# Nanobody edits against a winged-helix two-component transcriptional regulator

The target is a two-component transcriptional regulator of the winged helix family from the Microgenomates group, possibly a single domain of it.

Target sequence: MPQQNVQQDQVDLGKIPTILLIEDDPVLSKMYSEKFKFEGFNVLTAVNGEDGLHLALSSKVDIILLDLMLPRLSGVELLTQLRSDAKGKTIKVIALTNLAEQEEKDRVMNLGALDYLIKAMQTPEEVVKKVKQHLS

Starting nanobody, numbered sequentially along the chain: QVQLQESGGGLVQAGGSLRLSCAGSGRISDLLAMAWFRQAPGKEREFVSSIHIRLGLTVYRDSVKGRFTIARDNAANAVYLQMNSLKPEDTAVYYCAAIPRDTRKLYWGQGTQVTVSS

Predicted starting complex, target first:
């Protein structure tokens, strides 16, 4: 007989994490998408804040990798609206951005981001590692 | 809008060295950061190295640490990538990328071919 799934000892095969990448640069979006796919994630992508917010609220998303400099709806505004929604209050968010100012970091962390990563100061491999750490 | 031009690519034997340079349409001091990426045929573009312009902090992918050095050259108003101990696996088109302090958007250069023969 096939083995039954035990709720307190869930087998990871049924819980493939979904990451939403919100990044308007197509080269970076493709690069991160392929890296996360290789790491076993389901990957959703958005190239602007409006589409990103829509996907975050209409799909099952475990973690968002969020650029703050987005067209249509900024990443800070996206995160603000996300946290005002009942579904969005619990979605994990890591900021990955070129905004390096402490005021922006403080604002984003106060909105419940788990981490704030500066693109120029992180290898893509380090970013993947940070995402995995926050999901464990 | 930032226009970037790479130079210094070419053909070199394994174990050799090349120095890539990236110059932009504006001053380097107007940038937050510059980076080098590379793309081999049939593969996605991959990160090689970056430098924070004001602070001088550098980042390297593991496979190039100790062999490549990224640095700014204020006199030339450019950023360079010194590539030593080159291997055939380093063969790729190398792209400069820049992040201006004002726009915080990533801008890409045209690319320069580096070919390392065995």
């Amino acid at each position: 007989m096939p083995q039954q799934n035990v709720q307190q000892d869930q087998v990871d095969l049924g819980k493939i994490p979904t990451i939403l990448l919100i990044e308007d640069d197509p080269v970076l979006s493709k690069m991160y998408s392929e890296k996360f796919k290789f790491e076993g994630f389901n990957v959703l992508t958005a190239v602007n804040g409006e589409d990103g917010l829509h996907l975050a609220l209409s799909s099952k998303v475990d973690i968002i990798l969020l650029d703050l400099m987005l067209p249509r709806l900024s990443g800070v505004e996206l995160l603000t609206q996300l946290r005002s929604d009942a579904k969005g209050k619990t979605i994990k968010v890591i900021a990955l951005t070129n905004l390096a100012e402490q005021e922006e970091k403080d604002r984003v962390m106060n909105l419940g981001a788990l981490d704030y990563l500066i693109k120029a100061m992180q290898t893509p491999e380090e970013v993947v590692k940070k995402v995995k750490q926050h999901l464990s | 809008q930032v226009q970037l031009q790479e130079s210094g690519g070419g053909l070199v034997q394994a174990g050799g060295s090349l120095r890539l340079s990236c110059a932009g349409s504006g001053r380097i001091s107007d940038l937050l950061a510059m980076a080098w990426f590379r793309q081999a045929p049939g593969k996605e573009r991959e990160f090689v190295s970056s430098i924070h312009i004001r602070l001088g902090l550098t980042v390297y992918r593991d496979s190039v640490k100790g062999r490549f050095t990224i640095a700014r050259d204020n006199a030339a108003n450019a950023v360079y990538l010194q590539m030593n101990s080159l291997k055939p696996e380093d063969t790729a088109v190398y792209y400069c990328a820049a992040i201006p302090r004002d726009t915080r958007k990533l801008y890409w250069g045209q690319g320069t071919q580096v070919t390392v023969s065995s």

All structures and effects on binding described here are inferred by computation, not observed in experiments.

## CDR1 and CDR3 around target N98

Step 1 is L31→F, at a binder CDR1 position with no steady target contact. As a result of this edit, predicted affinity decreases sharply. The variant has no reliable docked pose, so contacts offer no explanation, although the larger ring may disturb the shape of the loop. The starting sequence remains the working design.

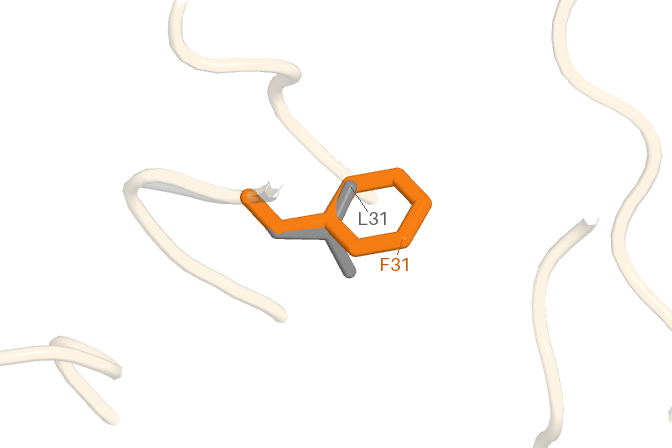
Binder edit L31→F, with no target residue near enough to draw; in the close-ups the old side chain is gray, the new one orange and target residues blue. In every panel, a dashed line is a polar contact in that particular model; a bond that most other predictions lack is treated as absent in the text.

Step 2 is I99→R in CDR3, where the binder's isoleucine rests against target N98. Modelled affinity for the target worsens greatly. The variant cannot be placed on the target with confidence. A long, charged side chain plausibly fits poorly where a compact hydrophobic one sat, and I99 stays.

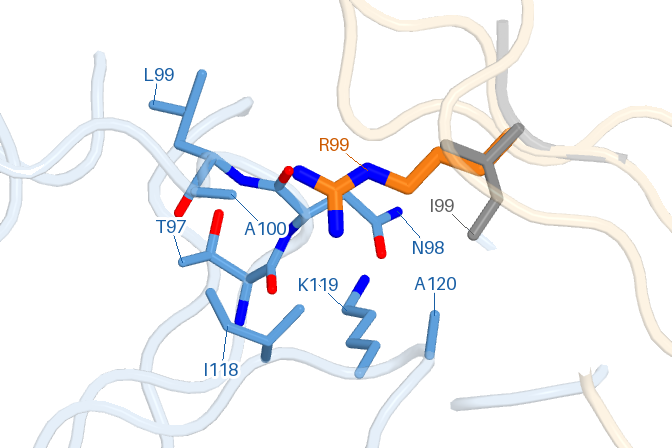
I99→R, laid onto the earlier design's pose, with target N98, L99, K119 and A120.

Step 3 is L32→G + H52→R + R104→H + L106→F. Binder L32 in CDR1 grazes target N98, and H52 in CDR2 lies against target M121. In CDR3, R104 touches target M69, hydrogen-bonds with N98 and forms a salt bridge with E101, while L106 contacts target L28. This variant gives a predicted affinity gain and becomes the working design.

G32 has no steady contact, and R52 still lies against M121. H104 touches target M69, N98 and L99 but lacks the arginine's polar bonds. F106 keeps L28 and also reaches target K119, and binder K105 gains a salt bridge with target D67. The broader nonpolar face of phenylalanine may help, but no single edit can be credited.

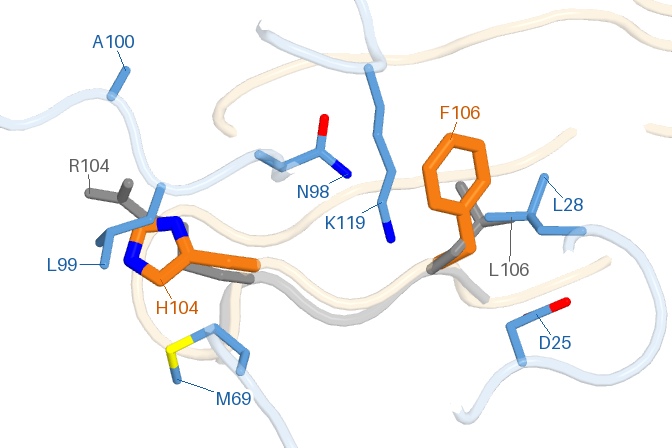
R104→H and L106→F, with target L28, M69, N98, L99 and K119.

## The M121 patch, the N98–E101 loop and CDR1

Step 4 is V59→T in CDR2, where the binder's valine sits against target M121. Its predicted effect is to weaken binding greatly. T59 still touches M121, while the distant salt bridge from binder K105 to target D67 disappears. Threonine has nearly the shape of valine, so the likely cost is a hydroxyl replacing a methyl beside a nonpolar methionine. V59 is kept.

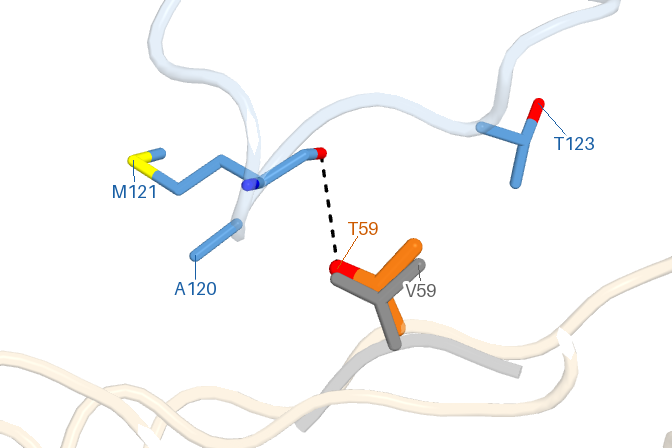
V59→T, with target A120, M121 and T123.

Step 5 is H104→R, replacing the binder histidine that touches target M69, N98 and L99. If tested, this variant is expected to come out ahead of the working design, and it is carried forward.

The restored arginine forms salt bridges with target E101 and E104. Its backbone hydrogen-bonds to N98, and it also bonds to the backbone of target L99. Binder I99 picks up target L99, whereas binder K105 loses its links to D24, D67 and M69. A long, positive side chain probably suits this site because it reaches acidic groups that histidine does not engage. The result also suggests that step 3 gained despite R104→H.

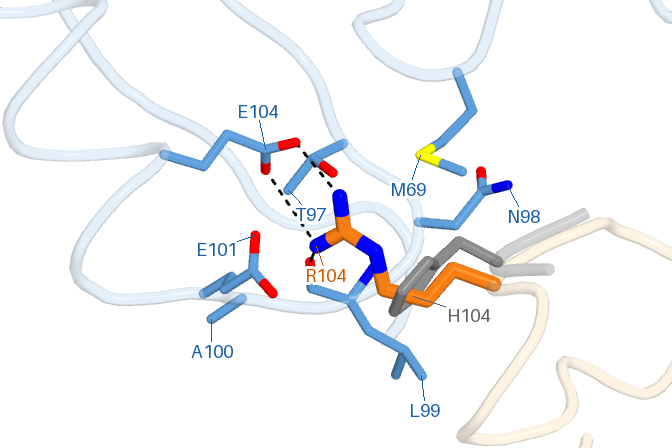
H104→R, with target M69, N98, L99, E101 and E104.

Step 6 is M34→V in CDR1, where the binder's methionine makes no steady target contact. The edit is predicted to render the binder much less potent at binding the target. V34 makes no steady contact either, so the interface does not explain the loss. This position often points into a nanobody's core, and a shorter, branched residue may support the loops less well. M34 is retained.

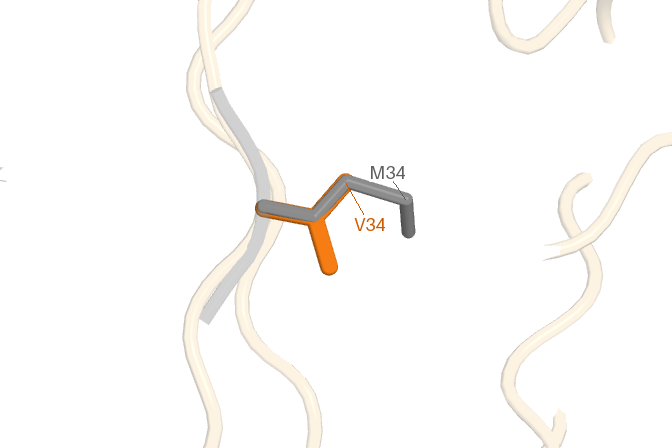
M34→V, with no target residue near enough to draw.

Step 7 is G32→L + L57→E. Binder G32 only brushes target L99, and L57 in CDR2 contacts target M121. As a result of these edits, predicted affinity increases, and both enter the working design.

The restored L32 rests on target N98, and E57 stays against M121. Binder I99 and R104 shift from target L99 toward A120 and N98 respectively, and R104 leaves M69. Leucine may fill space that glycine left open, while glutamate could lay its methylene groups on M121 and keep its charge in solvent. Their separate contributions are unresolved.

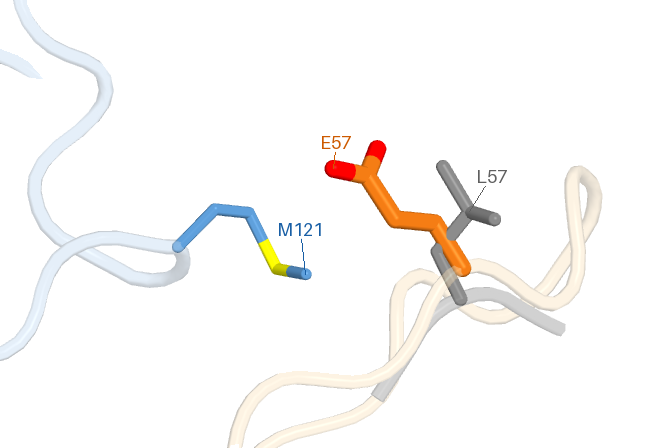
L57→E, with target M121.

## Target A120 and the acidic sites facing CDR3

Step 8 is A33→R + S50→L. Binder A33 in CDR1 lightly touches target A120, and S50 in CDR2 hydrogen-bonds to the backbone of that residue. Computed affinity for the target worsens greatly, and neither edit is kept. No dependable pose emerges. Both replacements add bulk near A120, and leucine cannot make serine's hydrogen bond, so either could be responsible.

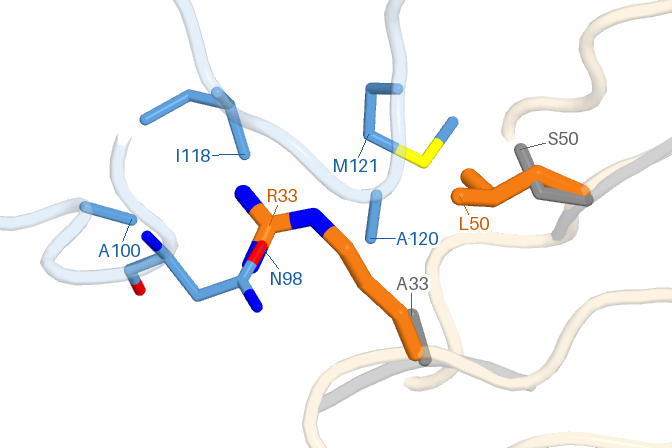
A33→R and S50→L, laid onto the earlier design's pose, with target N98, A120 and M121.

Step 9 is L32→R + R104→S. Binder L32 contacts target N98, while R104 touches and hydrogen-bonds with N98 and pairs with E101. The variant shows a predicted affinity loss and is set aside.

R32 takes over the salt bridge with E101 and the bond to the N98 backbone, and it touches target A100. S104 merely rests against target N98 and L99, and binder F106 loses target K119 and A120. Supplying similar polar contacts from CDR1 apparently does not replace their role in seating CDR3, though the two edits are not separated.

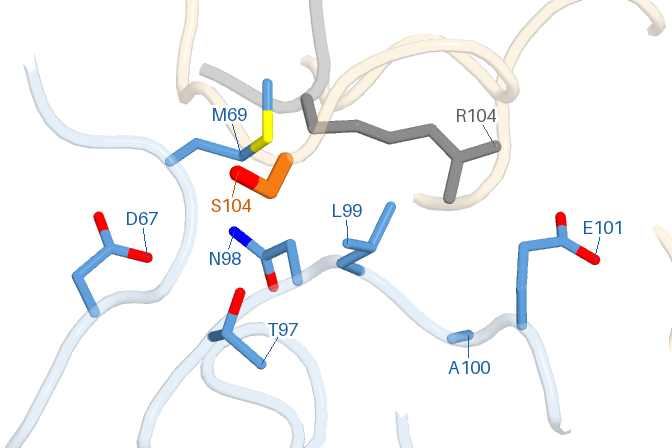
R104→S, with target M69, N98, L99 and E101.

Step 10 is K105→H in CDR3. In the working design's model, this binder lysine again forms a salt bridge with target D24 and a hydrogen bond to the M69 backbone. What the edit is predicted to do to binding is weaken it severely.

H105 hardly reaches D24, and neighbouring binder R104 gives up its hold on N98 for contacts with target M69 and L70. Histidine is shorter and mostly uncharged, so it probably fails to anchor the loop at this acidic site. K105 stays.

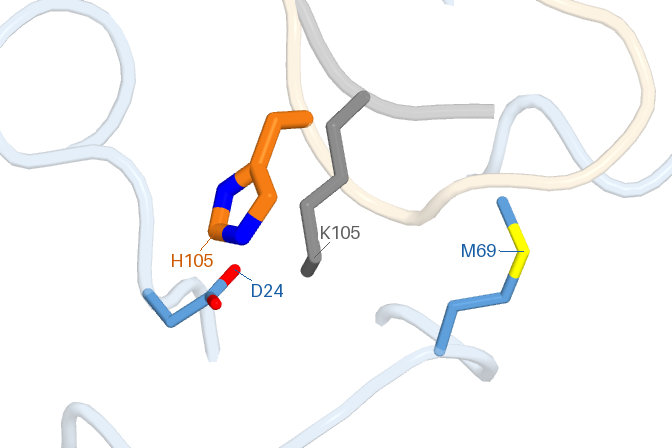
K105→H, with target D24 and M69.

## CDR2 at target M121 and CDR3 at target L28

Step 11 is R52→I + E57→L, changing two binder residues that lie against target M121. If tested, the pair is expected to fall behind the working design, which is left unchanged.

I52 contacts A120 and M121, but L57 scarcely meets M121. Binder I99 and F106 both lose A120, and R104 loses the hydrogen bond from its own backbone to N98. Making this part of CDR2 more hydrophobic appears to shift CDR3 instead of tightening the fit, although neither edit can be singled out.

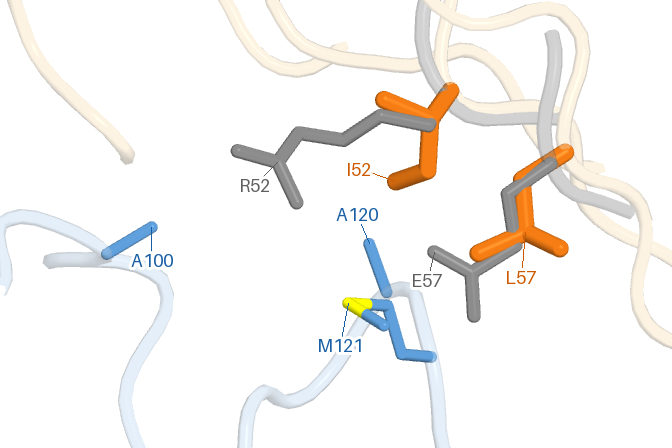
R52→I and E57→L, with target A100, A120 and M121.

Step 12 is V59→W + F106→D. Binder V59 touches target M121, and F106 spans target L28, K119 and A120. The pair renders the binder far less potent in the prediction and is discarded. The model finds no convincing binding position. Tryptophan may be too large for the valine's space, and aspartate would put a charge against a largely nonpolar surface.

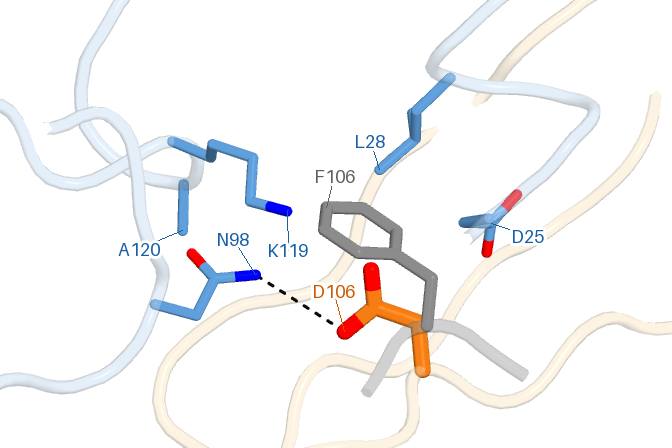
F106→D, with target D25, L28, K119 and A120.

Step 13 is E57→Y, replacing the binder glutamate beside target M121. As a result, predicted affinity drops steeply, and E57 is retained. Y57 still contacts M121, but binder I99 and F106 lose A120, as in step 11. The ring may displace the binder from that surface, or the negative charge may matter in a way the contacts do not reveal.

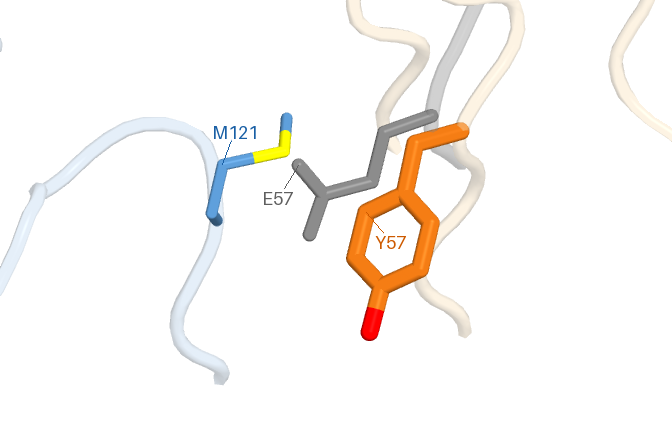
E57→Y, with target M121.

Step 14 is A33→E + R52→V + E57→L + F106→L. Binder A33 grazes target A120, R52 and E57 contact M121, and F106 covers L28, K119 and A120. Modelled affinity worsens greatly, and none of the edits is adopted.

The pose is too uncertain to assign contacts. L57 and L106 both occur in the starting design, which does dock, so suspicion falls on E33, V52 or the combination. As in step 8, a larger, charged residue at position 33 may crowd A120.

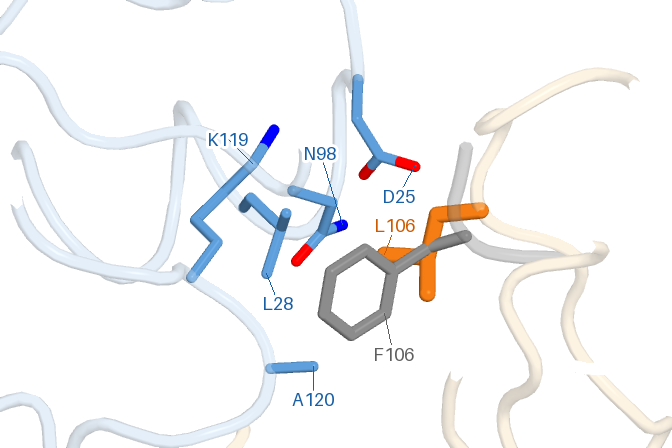
F106→L, laid onto the earlier design's pose, with target L28, K119 and A120.

Step 15 is E57→A + T58→S + V59→Q + F106→D. Binder E57 and V59 lie against target M121, T58 skims it, and F106 contacts L28, K119 and A120. This variant gives a large predicted affinity loss and is not kept. It has no trustworthy pose. The edits plausibly erode nonpolar contact at both M121 and L28, in line with steps 4 and 12, but their individual effects are unknown.

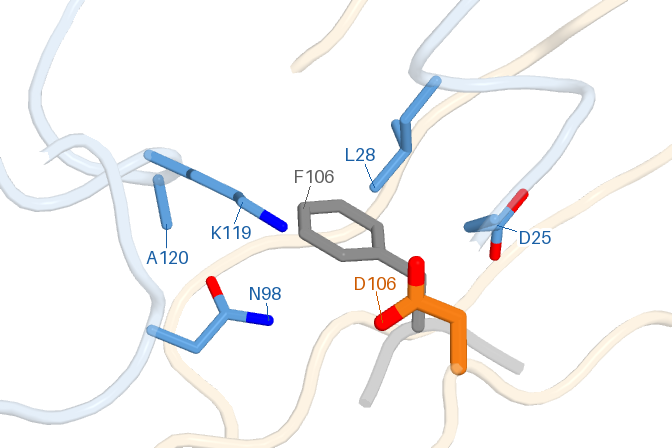
F106→D, with target D25, L28, K119 and A120.

## The resulting complex

The best design is the one from step 7. It differs from the start by H52→R + L57→E + L106→F, since positions 32 and 104 have returned to their original residues. Its predicted binding is far better than that of the start, and its interface is modelled with confidence.

Final sequence: QVQLQESGGGLVQAGGSLRLSCAGSGRISDLLAMAWFRQAPGKEREFVSSIRIRLGETVYRDSVKGRFTIARDNAANAVYLQMNSLKPEDTAVYYCAAIPRDTRKFYWGQGTQVTVSS

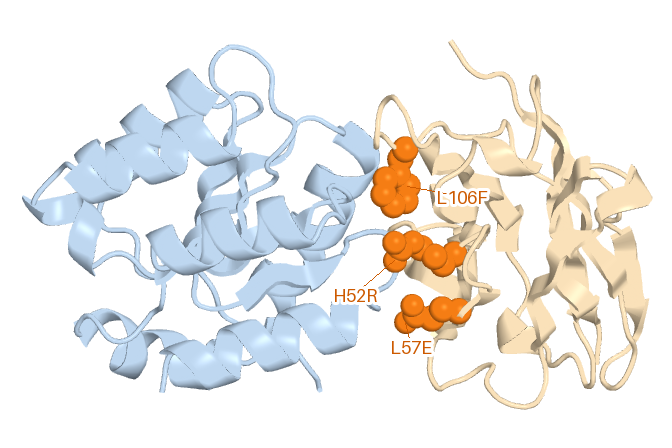
The whole final complex, with the target pale blue, the binder pale orange and the side chains that differ from the start as orange spheres.

## What the target wants from a binder

In CDR3, the predictions favor long, positive side chains at binder positions 104 and 105, with arginine facing target N98 and E101 and lysine facing D24. They favor hydrophobic residues nearby: I99 against target N98 and A120, and F106 across L28, K119 and A120. Binder L32 adds contact with N98. The support for F106 and L32 comes only from combined edits.

Around target M121, the predictions favor a small, nonpolar V59 alongside binder R52 and E57, whose individual benefits over the starting residues are not isolated. The favored design keeps A33 small and keeps S50 bonded to the A120 backbone.

The binder's framework completes the modelled interface, although no step varies these contacts. F37 meets target L28 and M31, E44 meets K30 and E34, R45 meets V27, and F47 meets T123 and P124. R61 pairs with target E125, and W108 hydrogen-bonds to D25 while touching V27 and L28.

The predictions argue against histidine at binder position 104 or 105, arginine at 99, threonine at 59 and tyrosine at 57. Combinations that put a bulky, charged residue at 33 or aspartate at 106 also fare poorly. Binder L31 and M34 are best preserved, even though neither makes steady contact with the target.